The target is VRR-NUC domain-containing protein, and the binder is a nanobody.

Target sequence: MEEKRIEQKLVRMTSRLGGVALKFISPGCAGVPDRLVLMPGGKAAFVEVKAPGRKPRPLQIRRISQLRRLGFQVFVVDGTDQIEEVLQKIGGDA

Starting binder sequence: QVQLVETGGGLVQAGGSLRLSCAASGSISSINEMGWFRQAPGKEREFVATIAWLDGSTYYADSVKGRFTISRDNGKNMVYLQMHSLKPEDTAIYYCAAIGLFGSSNVYNPDYWGQGTQVTVSS

Modelled complex:
Amino acid sequence: MEEKRIEQKLVRMTSRLGGVALKFISPGCAGVPDRLVLMPGGKAAFVEVKAPGRKPRPLQIRRISQLRRLGFQVFVVDGTDQIEEVLQKIGGDA
Amino acid sequence: QVQLVETGGGLVQAGGSLRLSCAASGSISSINEMGWFRQAPGKEREFVATIAWLDGSTYYADSVKGRFTISRDNGKNMVYLQMHSLKPEDTAIYYCAAIGLFGSSNVYNPDYWGQGTQVTVSS
Repeated sequence: MEEKRIEQKLVRMTSRLGGVALKFISPGCAGVPDRLVLMPGGKAAFVEVKAPGRKPRPLQIRRISQLRRLGFQVFVVDGTDQIEEVLQKIGGDA
Repeated sequence: QVQLVETGGGLVQAGGSLRLSCAASGSISSINEMGWFRQAPGKEREFVATIAWLDGSTYYADSVKGRFTISRDNGKNMVYLQMHSLKPEDTAIYYCAAIGLFGSSNVYNPDYWGQGTQVTVSS
């Protein structure tokens, strides 16, 4: 429930900024982040949402490392108060 | 917060070897990856190698593959960079770096930095 509320706020705030937070599913690659966030100007990042105080599970951490090593932005959020800052980092408000 | 302290830098002849060490302290359980960057005079800081905290898997820049080995000591929160076949082009300040699980976006933009240790390779 708390994780879903955080994810819903991510989706809404992304839309308000002109982007889209797509549900990210990859058959054959378990543990991928929950959302692919796309922002105006061709900017993209993966976002994993967790309930407050929770860490990603080991398989999810391996996916995060894999994606980060490829040079992609990957954020982990566990609170609604983090979402605005994360979206600024994705969108490049500079 | 994570604090990183590098040791092991110095002067070495071309073809020689050197081992750098990085001690990590603080919020260790929140680390995703630890690694090394370097900055040569007049150049931008560049990625060297990283090791995943969870499973010890490694990732290297092409320029150091086969010559450098990153490793860690499970019991001491230490990360090492073993450097072999050193070239004058490897001369740089070497920085230990860490990526927090909840922190930065990728391995090229780490969250935590050490102060750096000088490596000088003479011809």

Every structure and every verdict on binding here is computed; nothing was measured in a laboratory. Residues are numbered sequentially along each chain.

## Variant 1: Y59W and G100Y

Problem: In the binder's CDR2, Tyr59 packs on the target's Arg69 and its side chain hydrogen-bonds to that residue's backbone. In CDR3, Gly100 uses its own backbone to hydrogen-bond to Arg68. Does combining Y59W with G100Y strengthen how the binder is predicted to hold onto the target?

Solution: Yes, it is predicted to strengthen binding, and both edits enter the current lead. Trp59 and Tyr100 keep the contacts of the residues they replace. Nearby, Leu101 now also packs on Ile64 and Val76, and the backbone of Gly103 reaches Lys89, while Asn106 lets go of Gly71. Tryptophan's larger aromatic surface may suit Arg69, but the two edits are not separated.

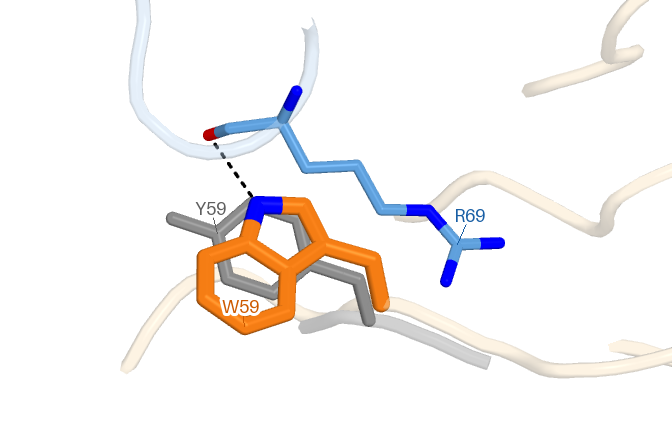
Close-up of Y59W beside the target's Arg69, with the old side chain in gray, the new one in orange and the target in blue. Throughout, dashed lines are the polar contacts of just the one model drawn; the text counts only contacts that most of the models share.

## Variant 2: N32E and N106T

Problem: Asn32 in CDR1 hydrogen-bonds to the target's Ser65 and Arg68. Asn106 in CDR3 packs on Arg68. I'd welcome your opinion on whether N32E with N106T pushes the predicted affinity of the binder up or down.

Solution: Down, by prediction, so the current lead stands. Glu32 forms a salt bridge with Arg68 but gives up Ser65, and Thr106 packs on Gln73 instead of Arg68. Gly103 also loses Lys89. Perhaps one added charge pair does not repay the polar contacts that asparagine shares between two residues.

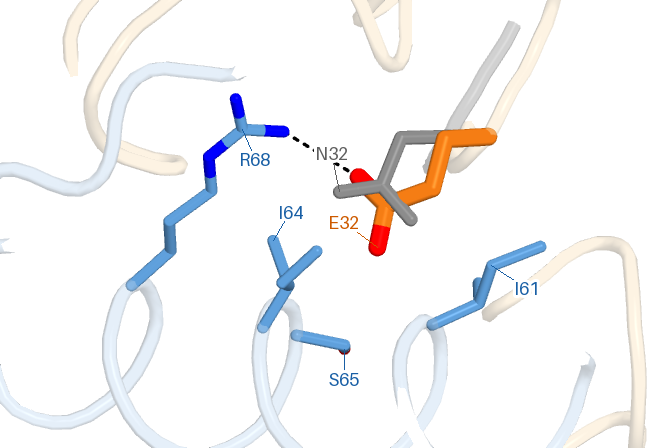
Close-up of N32E near the target's Ile61, Ile64, Ser65 and Arg68.

## Variant 3: I51F and S57D

Problem: Both residues sit in CDR2. Ile51 only comes near the target's Arg69, while Ser57 hydrogen-bonds to Arg69 through both its backbone and its side chain. Tell me whether the variant with I51F and S57D is predicted to gain or lose affinity for the target.

Solution: It is predicted to lose a great deal of affinity, and the lead is unchanged. Yet Asp57 keeps the backbone bond and adds a salt bridge with Arg69, and Phe51 stays about as close as isoleucine was. Gly103 loses Lys89 and Tyr108 loses its packing on Arg69, but these contacts do not fully explain so large a drop. The extra bulk of Phe51 may disturb the loop.

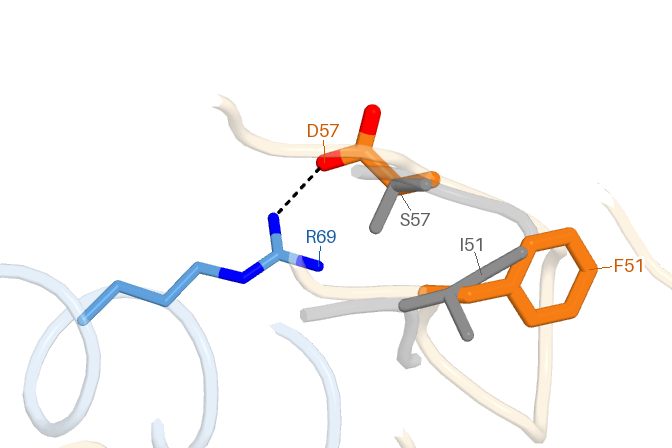
Close-up of S57D and I51F near the target's Arg69.

## Variant 4: L54W and N106Q

Problem: Leu54 in CDR2 packs on the target's Pro58 and Ile61. Asn106 in CDR3 packs on Arg68. Does changing them by L54W and N106Q strengthen the predicted hold on the target?

Solution: No, binding is predicted to get much weaker, and neither edit is kept. Trp54 packs on Ile61 and Arg62 but leaves Pro58, and Gln106 lies near several residues without settling on any. Asn32 loses Arg68, Trp59 loses its hydrogen bond to Arg69, and Gly103 loses Lys89. Tryptophan may simply be too large for the place leucine fills.

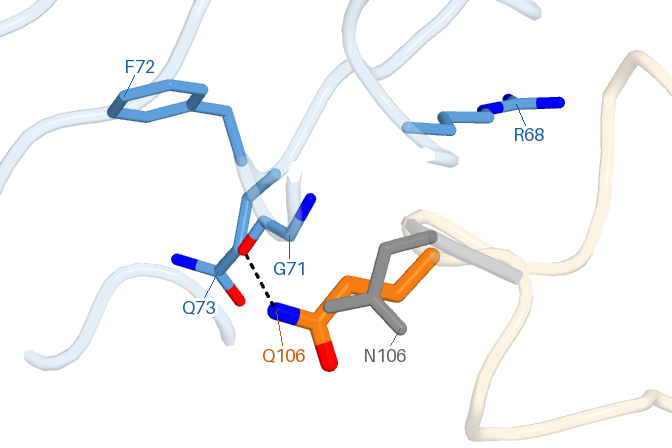
Close-up of N106Q near the target's Arg68, Gly71, Phe72 and Gln73.

## Variant 5: I51P and F102Y

Problem: Ile51 in CDR2 lies near Arg69 without a firm contact. Phe102 in CDR3 packs on the target's Lys55, Val76, Val77 and Asp78. I'd welcome your opinion on whether I51P together with F102Y pushes the predicted affinity up or down.

Solution: Down, and by a large predicted margin, so the lead remains. The model cannot place this binder reliably, which leaves no new contacts to read. Proline restricts the backbone, so it may distort CDR2, but F102Y could equally be responsible.

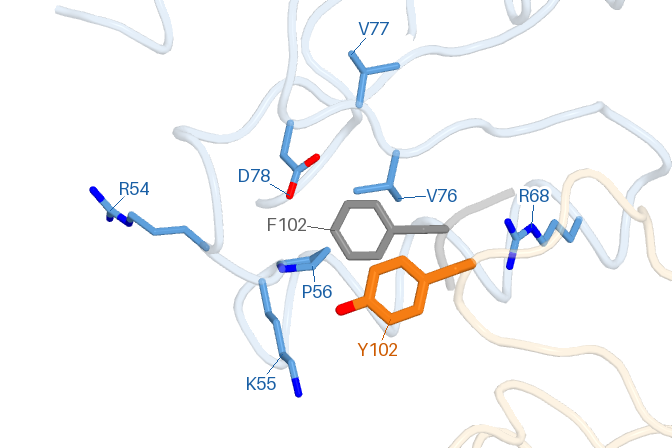
Close-up of F102Y near the target's Arg54, Lys55, Pro56, Arg68, Val76, Val77 and Asp78.

## Variant 6: L54E and S105Q

Problem: Leu54 packs on the target's Pro58 and Ile61. Ser105 in CDR3 pairs backbone to backbone with Val74 and packs on Gln73 and Phe75. Tell me whether the variant with L54E and S105Q gains or loses predicted affinity.

Solution: It loses affinity, according to the prediction, and the lead holds. Glu54 still packs on Pro58 and Ile61. Gln105 keeps Val74 and Phe75 but drops Gln73, while Asn106 regains Gly71. A charged side chain probably suits the greasy surface of Pro58 and Ile61 less well than leucine does.

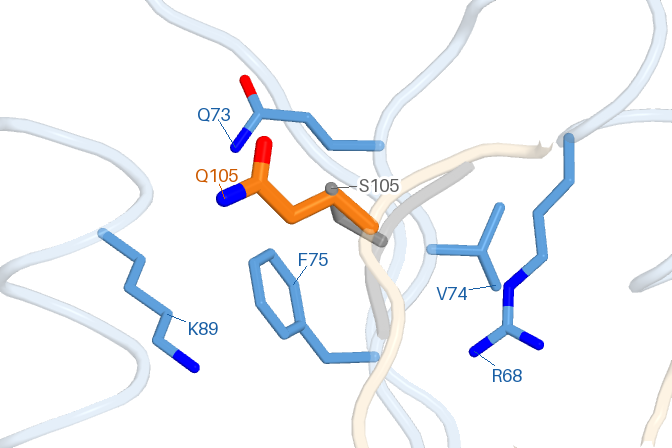
Close-up of S105Q near the target's Arg68, Gln73, Val74, Phe75 and Lys89.

## Variant 7: Y100R and S105Q

Problem: Tyr100 hydrogen-bonds to the target's Arg68 through its backbone. Ser105 pairs with Val74 and packs on Gln73 and Phe75. Does putting in Y100R and S105Q strengthen the predicted binding?

Solution: No, binding is predicted to get weaker, and the lead stays. Arg100 keeps the backbone bond to Arg68. Gln105 adds another there but again drops Gln73. Asn106 regains Gly71, while Asn32 loses Arg68 and Leu101 loses Ile64 and Val76. Glutamine's greater length may suit position 105 less than serine, though Y100R could also be to blame.

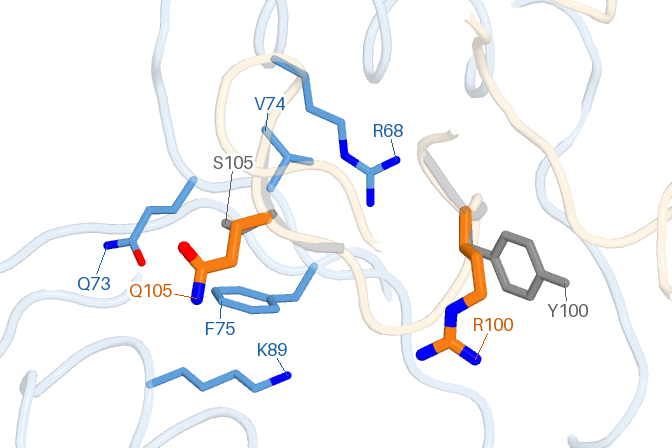
Close-up of S105Q and Y100R near the target's Arg68, Gln73, Val74, Phe75 and Lys89.

## Variant 8: L101M and N106D

Problem: Leu101 in CDR3 packs on the target's Pro56, Ile61, Ile64 and Val76, and its backbone bonds to Arg68. Asn106 packs on Arg68. I'd welcome your opinion on whether L101M with N106D pushes the predicted affinity up or down.

Solution: Down, by a large predicted step, and nothing carries forward. The binder has no dependable placement, so contacts cannot show why. Methionine is greasy too, but more flexible, and may fill the site less neatly. N106D remains an equal suspect.

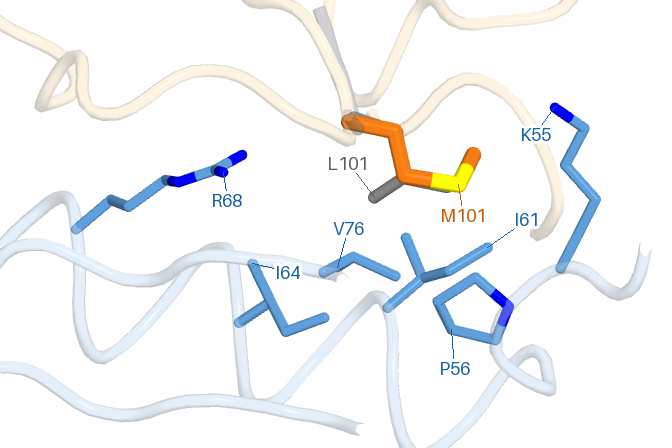
Close-up of L101M near the target's Lys55, Pro56, Ile61, Ile64, Arg68 and Val76.

## Variant 9: D55W and L101W

Problem: Asp55 in CDR2 forms a salt bridge with the target's Arg62. Leu101 packs on Pro56, Ile61, Ile64 and Val76, with a backbone bond to Arg68. Tell me whether the variant with D55W and L101W gains or loses predicted affinity.

Solution: It is predicted to lose affinity heavily, leaving the lead as it was. Again the modelled placement is too uncertain to list contacts. Tryptophan has no negative charge to offer Arg62, which is one likely cost, though L101W may add its own.

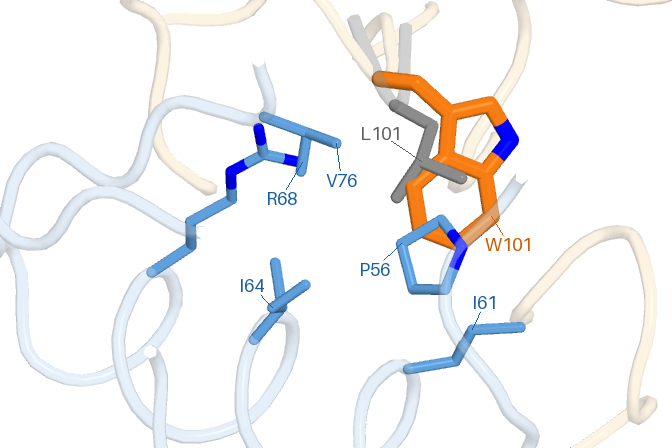
Close-up of L101W near the target's Pro56, Ile61, Ile64, Arg68 and Val76.

## Variant 10: T58E and G103L

Problem: Thr58 in CDR2 lies near the target's Arg69 without a firm contact. Gly103 in CDR3 bonds to Lys89 through its backbone. Does the pair T58E and G103L strengthen the predicted hold on the target?

Solution: Yes, it is predicted to strengthen binding, and both edits join Y59W and G100Y in the current lead. Leu103 keeps Lys89, pairs backbone to backbone with Val76 and packs on Gln82. Phe102 adds Pro56 and Asn106 regains Gly71, though Leu101 gives up Ile64 and Val76. Glu58 makes no firm contact. Leucine probably helps by offering a side chain where glycine has none, but T58E is not ruled out.

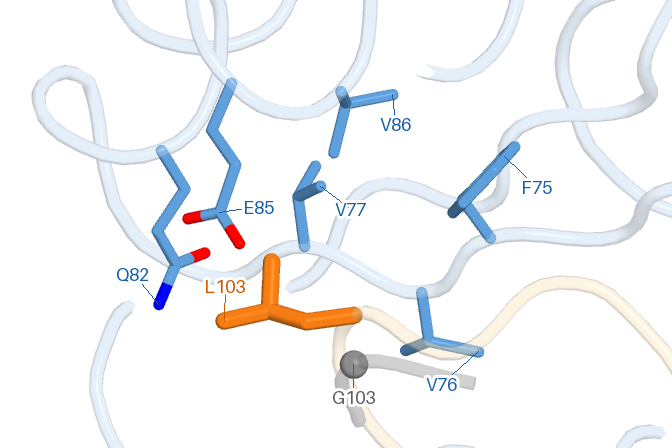
Close-up of G103L near the target's Phe75, Val76, Val77, Gln82, Glu85 and Val86.

## Variant 11: E58R and N106S

Problem: Glu58 sits near the target's Arg69. Asn106 packs on Arg68 and Gly71, and its side chain bonds to the backbone of Gly71. I'd welcome your opinion on whether E58R with N106S pushes the predicted affinity up or down.

Solution: Down, with a large predicted loss, so the lead is kept. Arg58 finds no steady contact, and Ser106 only approaches Arg68. Asn32 loses Arg68 and Trp59 loses its hydrogen bond to Arg69, although Leu101 regains Ile64 and Val76. Arg58 may be repelled by the like charge of Arg69.

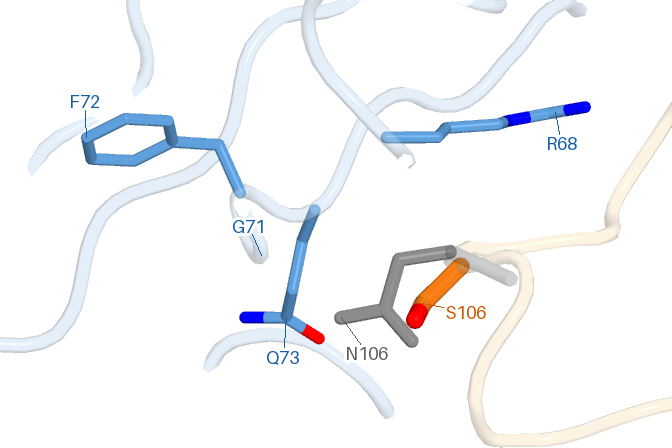
Close-up of N106S near the target's Arg68, Gly71, Phe72 and Gln73.

## Variant 12: F102Y and Y108W

Problem: Phe102 packs on the target's Lys55, Pro56, Val76, Val77 and Asp78. Tyr108, also in CDR3, packs on Arg69 and Gly71, and its side chain bonds to the backbone of Arg69. Tell me whether the variant with F102Y and Y108W gains or loses predicted affinity.

Solution: It loses much of its predicted affinity, and the lead stands. No trustworthy placement emerges, so the contacts are silent. The hydroxyl that tyrosine adds may be unwelcome among the greasy neighbors of Phe102, but Y108W is not excluded.

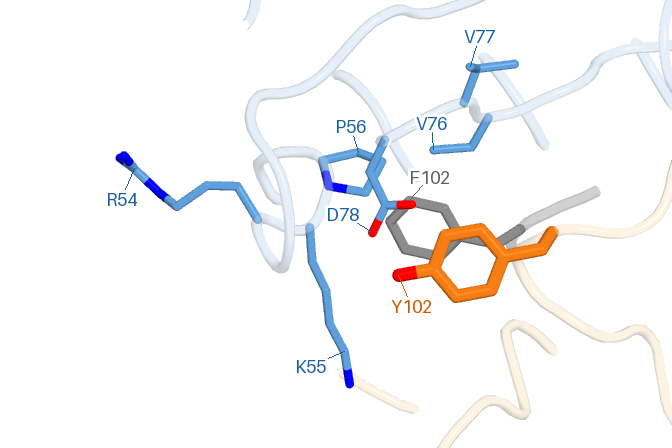
Close-up of F102Y near the target's Arg54, Lys55, Pro56, Val76, Val77 and Asp78.

## Variant 13: D55P and L103V

Problem: Asp55 forms a salt bridge with the target's Arg62. Leu103 pairs with Val76, packs on Gln82 and bonds to Lys89 through its backbone. Does exchanging them by D55P and L103V strengthen the predicted binding?

Solution: No, binding is predicted to become far weaker, and the lead is untouched. Val103 keeps all of leucine's contacts and adds Glu85. Pro55 holds Arg62 only by a backbone hydrogen bond. Leu101 gains Lys55, but Ser29 loses Lys55, Asn32 loses Arg68 and Glu33 loses Ser65. The missing negative charge at 55 is the likelier cause, though not a proven one.

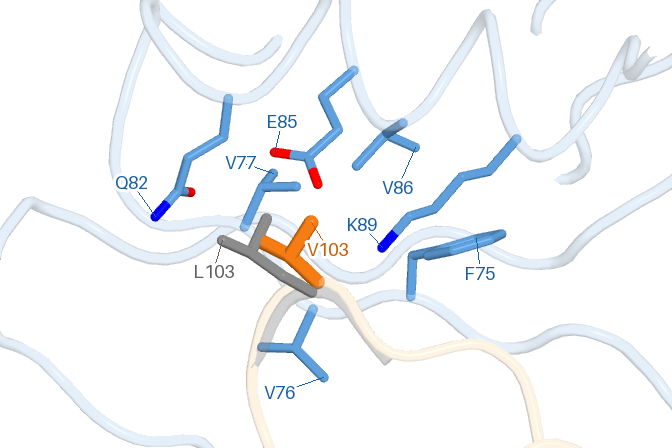
Close-up of L103V near the target's Phe75, Val76, Val77, Gln82, Glu85, Val86 and Lys89.

## Variant 14: F102L and S105G

Problem: Phe102 packs on the target's Lys55, Pro56, Val76, Val77 and Asp78. Ser105 pairs with Val74 and packs on Phe75. I'd welcome your opinion on whether F102L with S105G pushes the predicted affinity up or down.

Solution: Down, and far down, in the prediction; the lead remains. Leu102 reaches only Val76 and Asp78. Gly105 keeps Val74 and adds a backbone bond to Arg68, but loses Phe75, and Asn106 no longer packs on Gly71. Leucine, smaller and without a ring, probably covers too little surface.

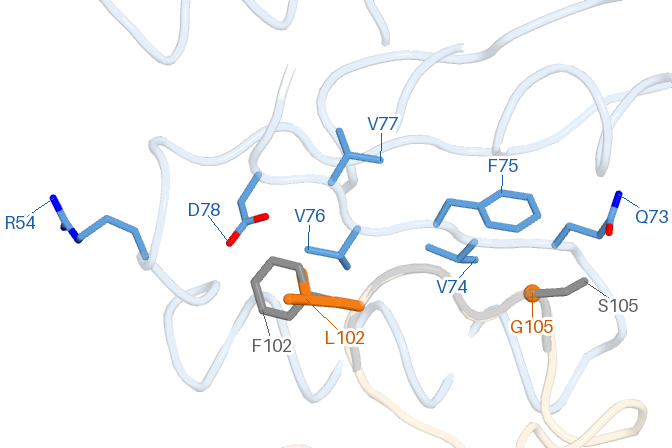
Close-up of F102L and S105G near the target's Arg54, Gln73, Val74, Phe75, Val76, Val77 and Asp78.

## Variant 15: I51D and Y100D

Problem: Ile51 lies near the target's Arg69, and Tyr100 bonds to Arg68 through its backbone. Tell me whether the variant with I51D and Y100D gains or loses predicted affinity.

Solution: It is predicted to lose affinity by a wide margin, so neither edit is kept. Asp51 and Asp100 lie near the arginines but form no salt bridge, and the backbone bond at 100 is gone. Leu101 regains Ile64 and Val76, while Phe102 loses Pro56 and Val77 and Leu103 loses its pairing with Val76. Replacing greasy Ile51 with a charge may unsettle the loop, but Y100D could matter as much.

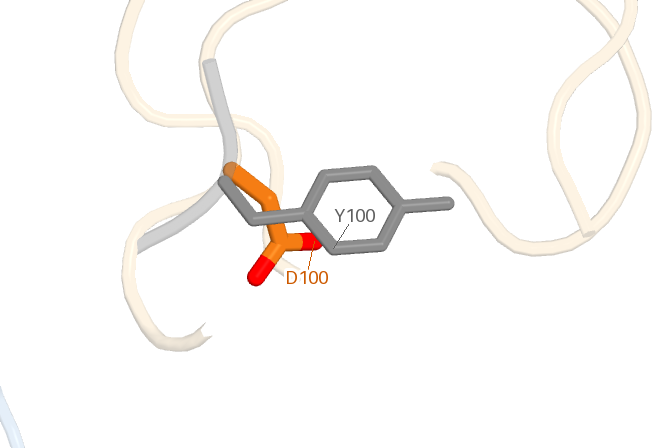
Close-up of Y100D, with no target residue close enough to be drawn.

## Variant 16: S29E and E33T

Problem: Both residues are in CDR1. Ser29 bonds to the target's Lys55 through its backbone. Glu33 hydrogen-bonds to Ser65, packs on Arg69 and forms a salt bridge with it. Does making S29E and E33T strengthen the predicted hold on the target?

Solution: No, binding is predicted to get much weaker, and the lead does not change. Glu29 stays near Lys55 without a firm contact, and Thr33 has no steady contact at all. Ser57 and Trp59 also lose their hydrogen bonds to Arg69. Threonine cannot supply the negative charge that Arg69 meets in Glu33, which probably accounts for part of the loss.

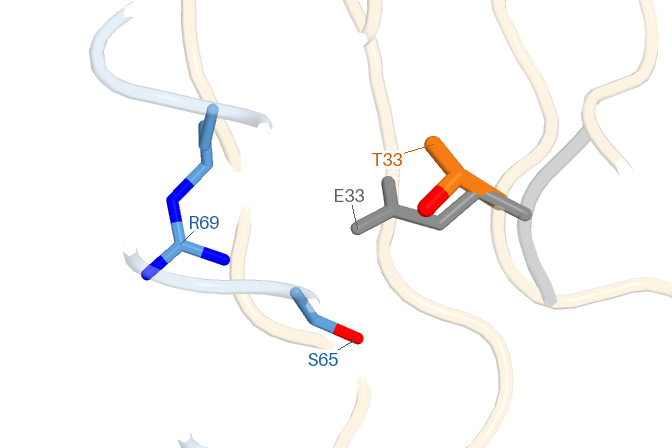
Close-up of E33T near the target's Ser65 and Arg69.

## What this target wants from a binder

The best design carries Y59W, T58E, G100Y and G103L, and is predicted to bind far better than the start.

Final binder sequence: QVQLVETGGGLVQAGGSLRLSCAASGSISSINEMGWFRQAPGKEREFVATIAWLDGSEWYADSVKGRFTISRDNGKNMVYLQMHSLKPEDTAIYYCAAIYLFLSSNVYNPDYWGQGTQVTVSS

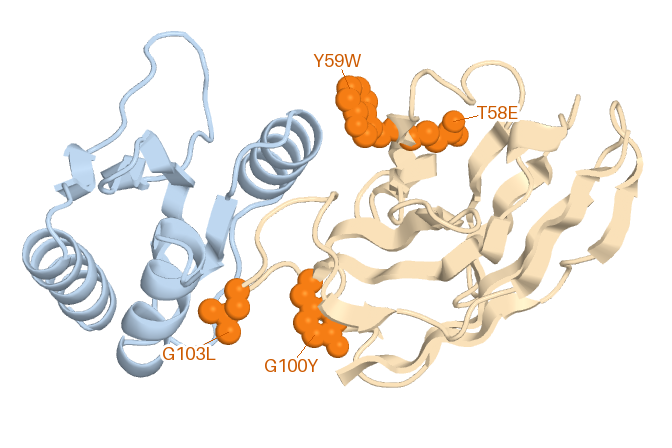
The whole final complex, with the target in pale blue, the binder in pale orange and the side chains that differ from the start as orange spheres.

The predictions favor negative charge facing the target's arginines: Glu33 toward Arg69 and Asp55 toward Arg62. Charge alone is not enough, since N32E and S57D each gain a salt bridge in variants that lose. At 58, glutamate looks safer than arginine.

Greasy side chains of the right size suit the rest. Leu54 covers Pro58 and Ile61, Leu101 covers Pro56 and Ile61, and Phe102 spans Lys55 to Asp78. Every replacement tried at these three positions sits in a losing variant. Leu103 supports the pairing with Val76, and valine there keeps the same contacts. Trp59 is a reasonable choice against Arg69.

Small or polar residues have their places too: Ser105 beside Val74, and Asn106 beside Arg68 and Gly71. It seems wise to leave Ile51 alone, and to avoid proline at 51 or 55 and charge at 100. Because the edits came in pairs, each of these lessons is a lead to test one change at a time.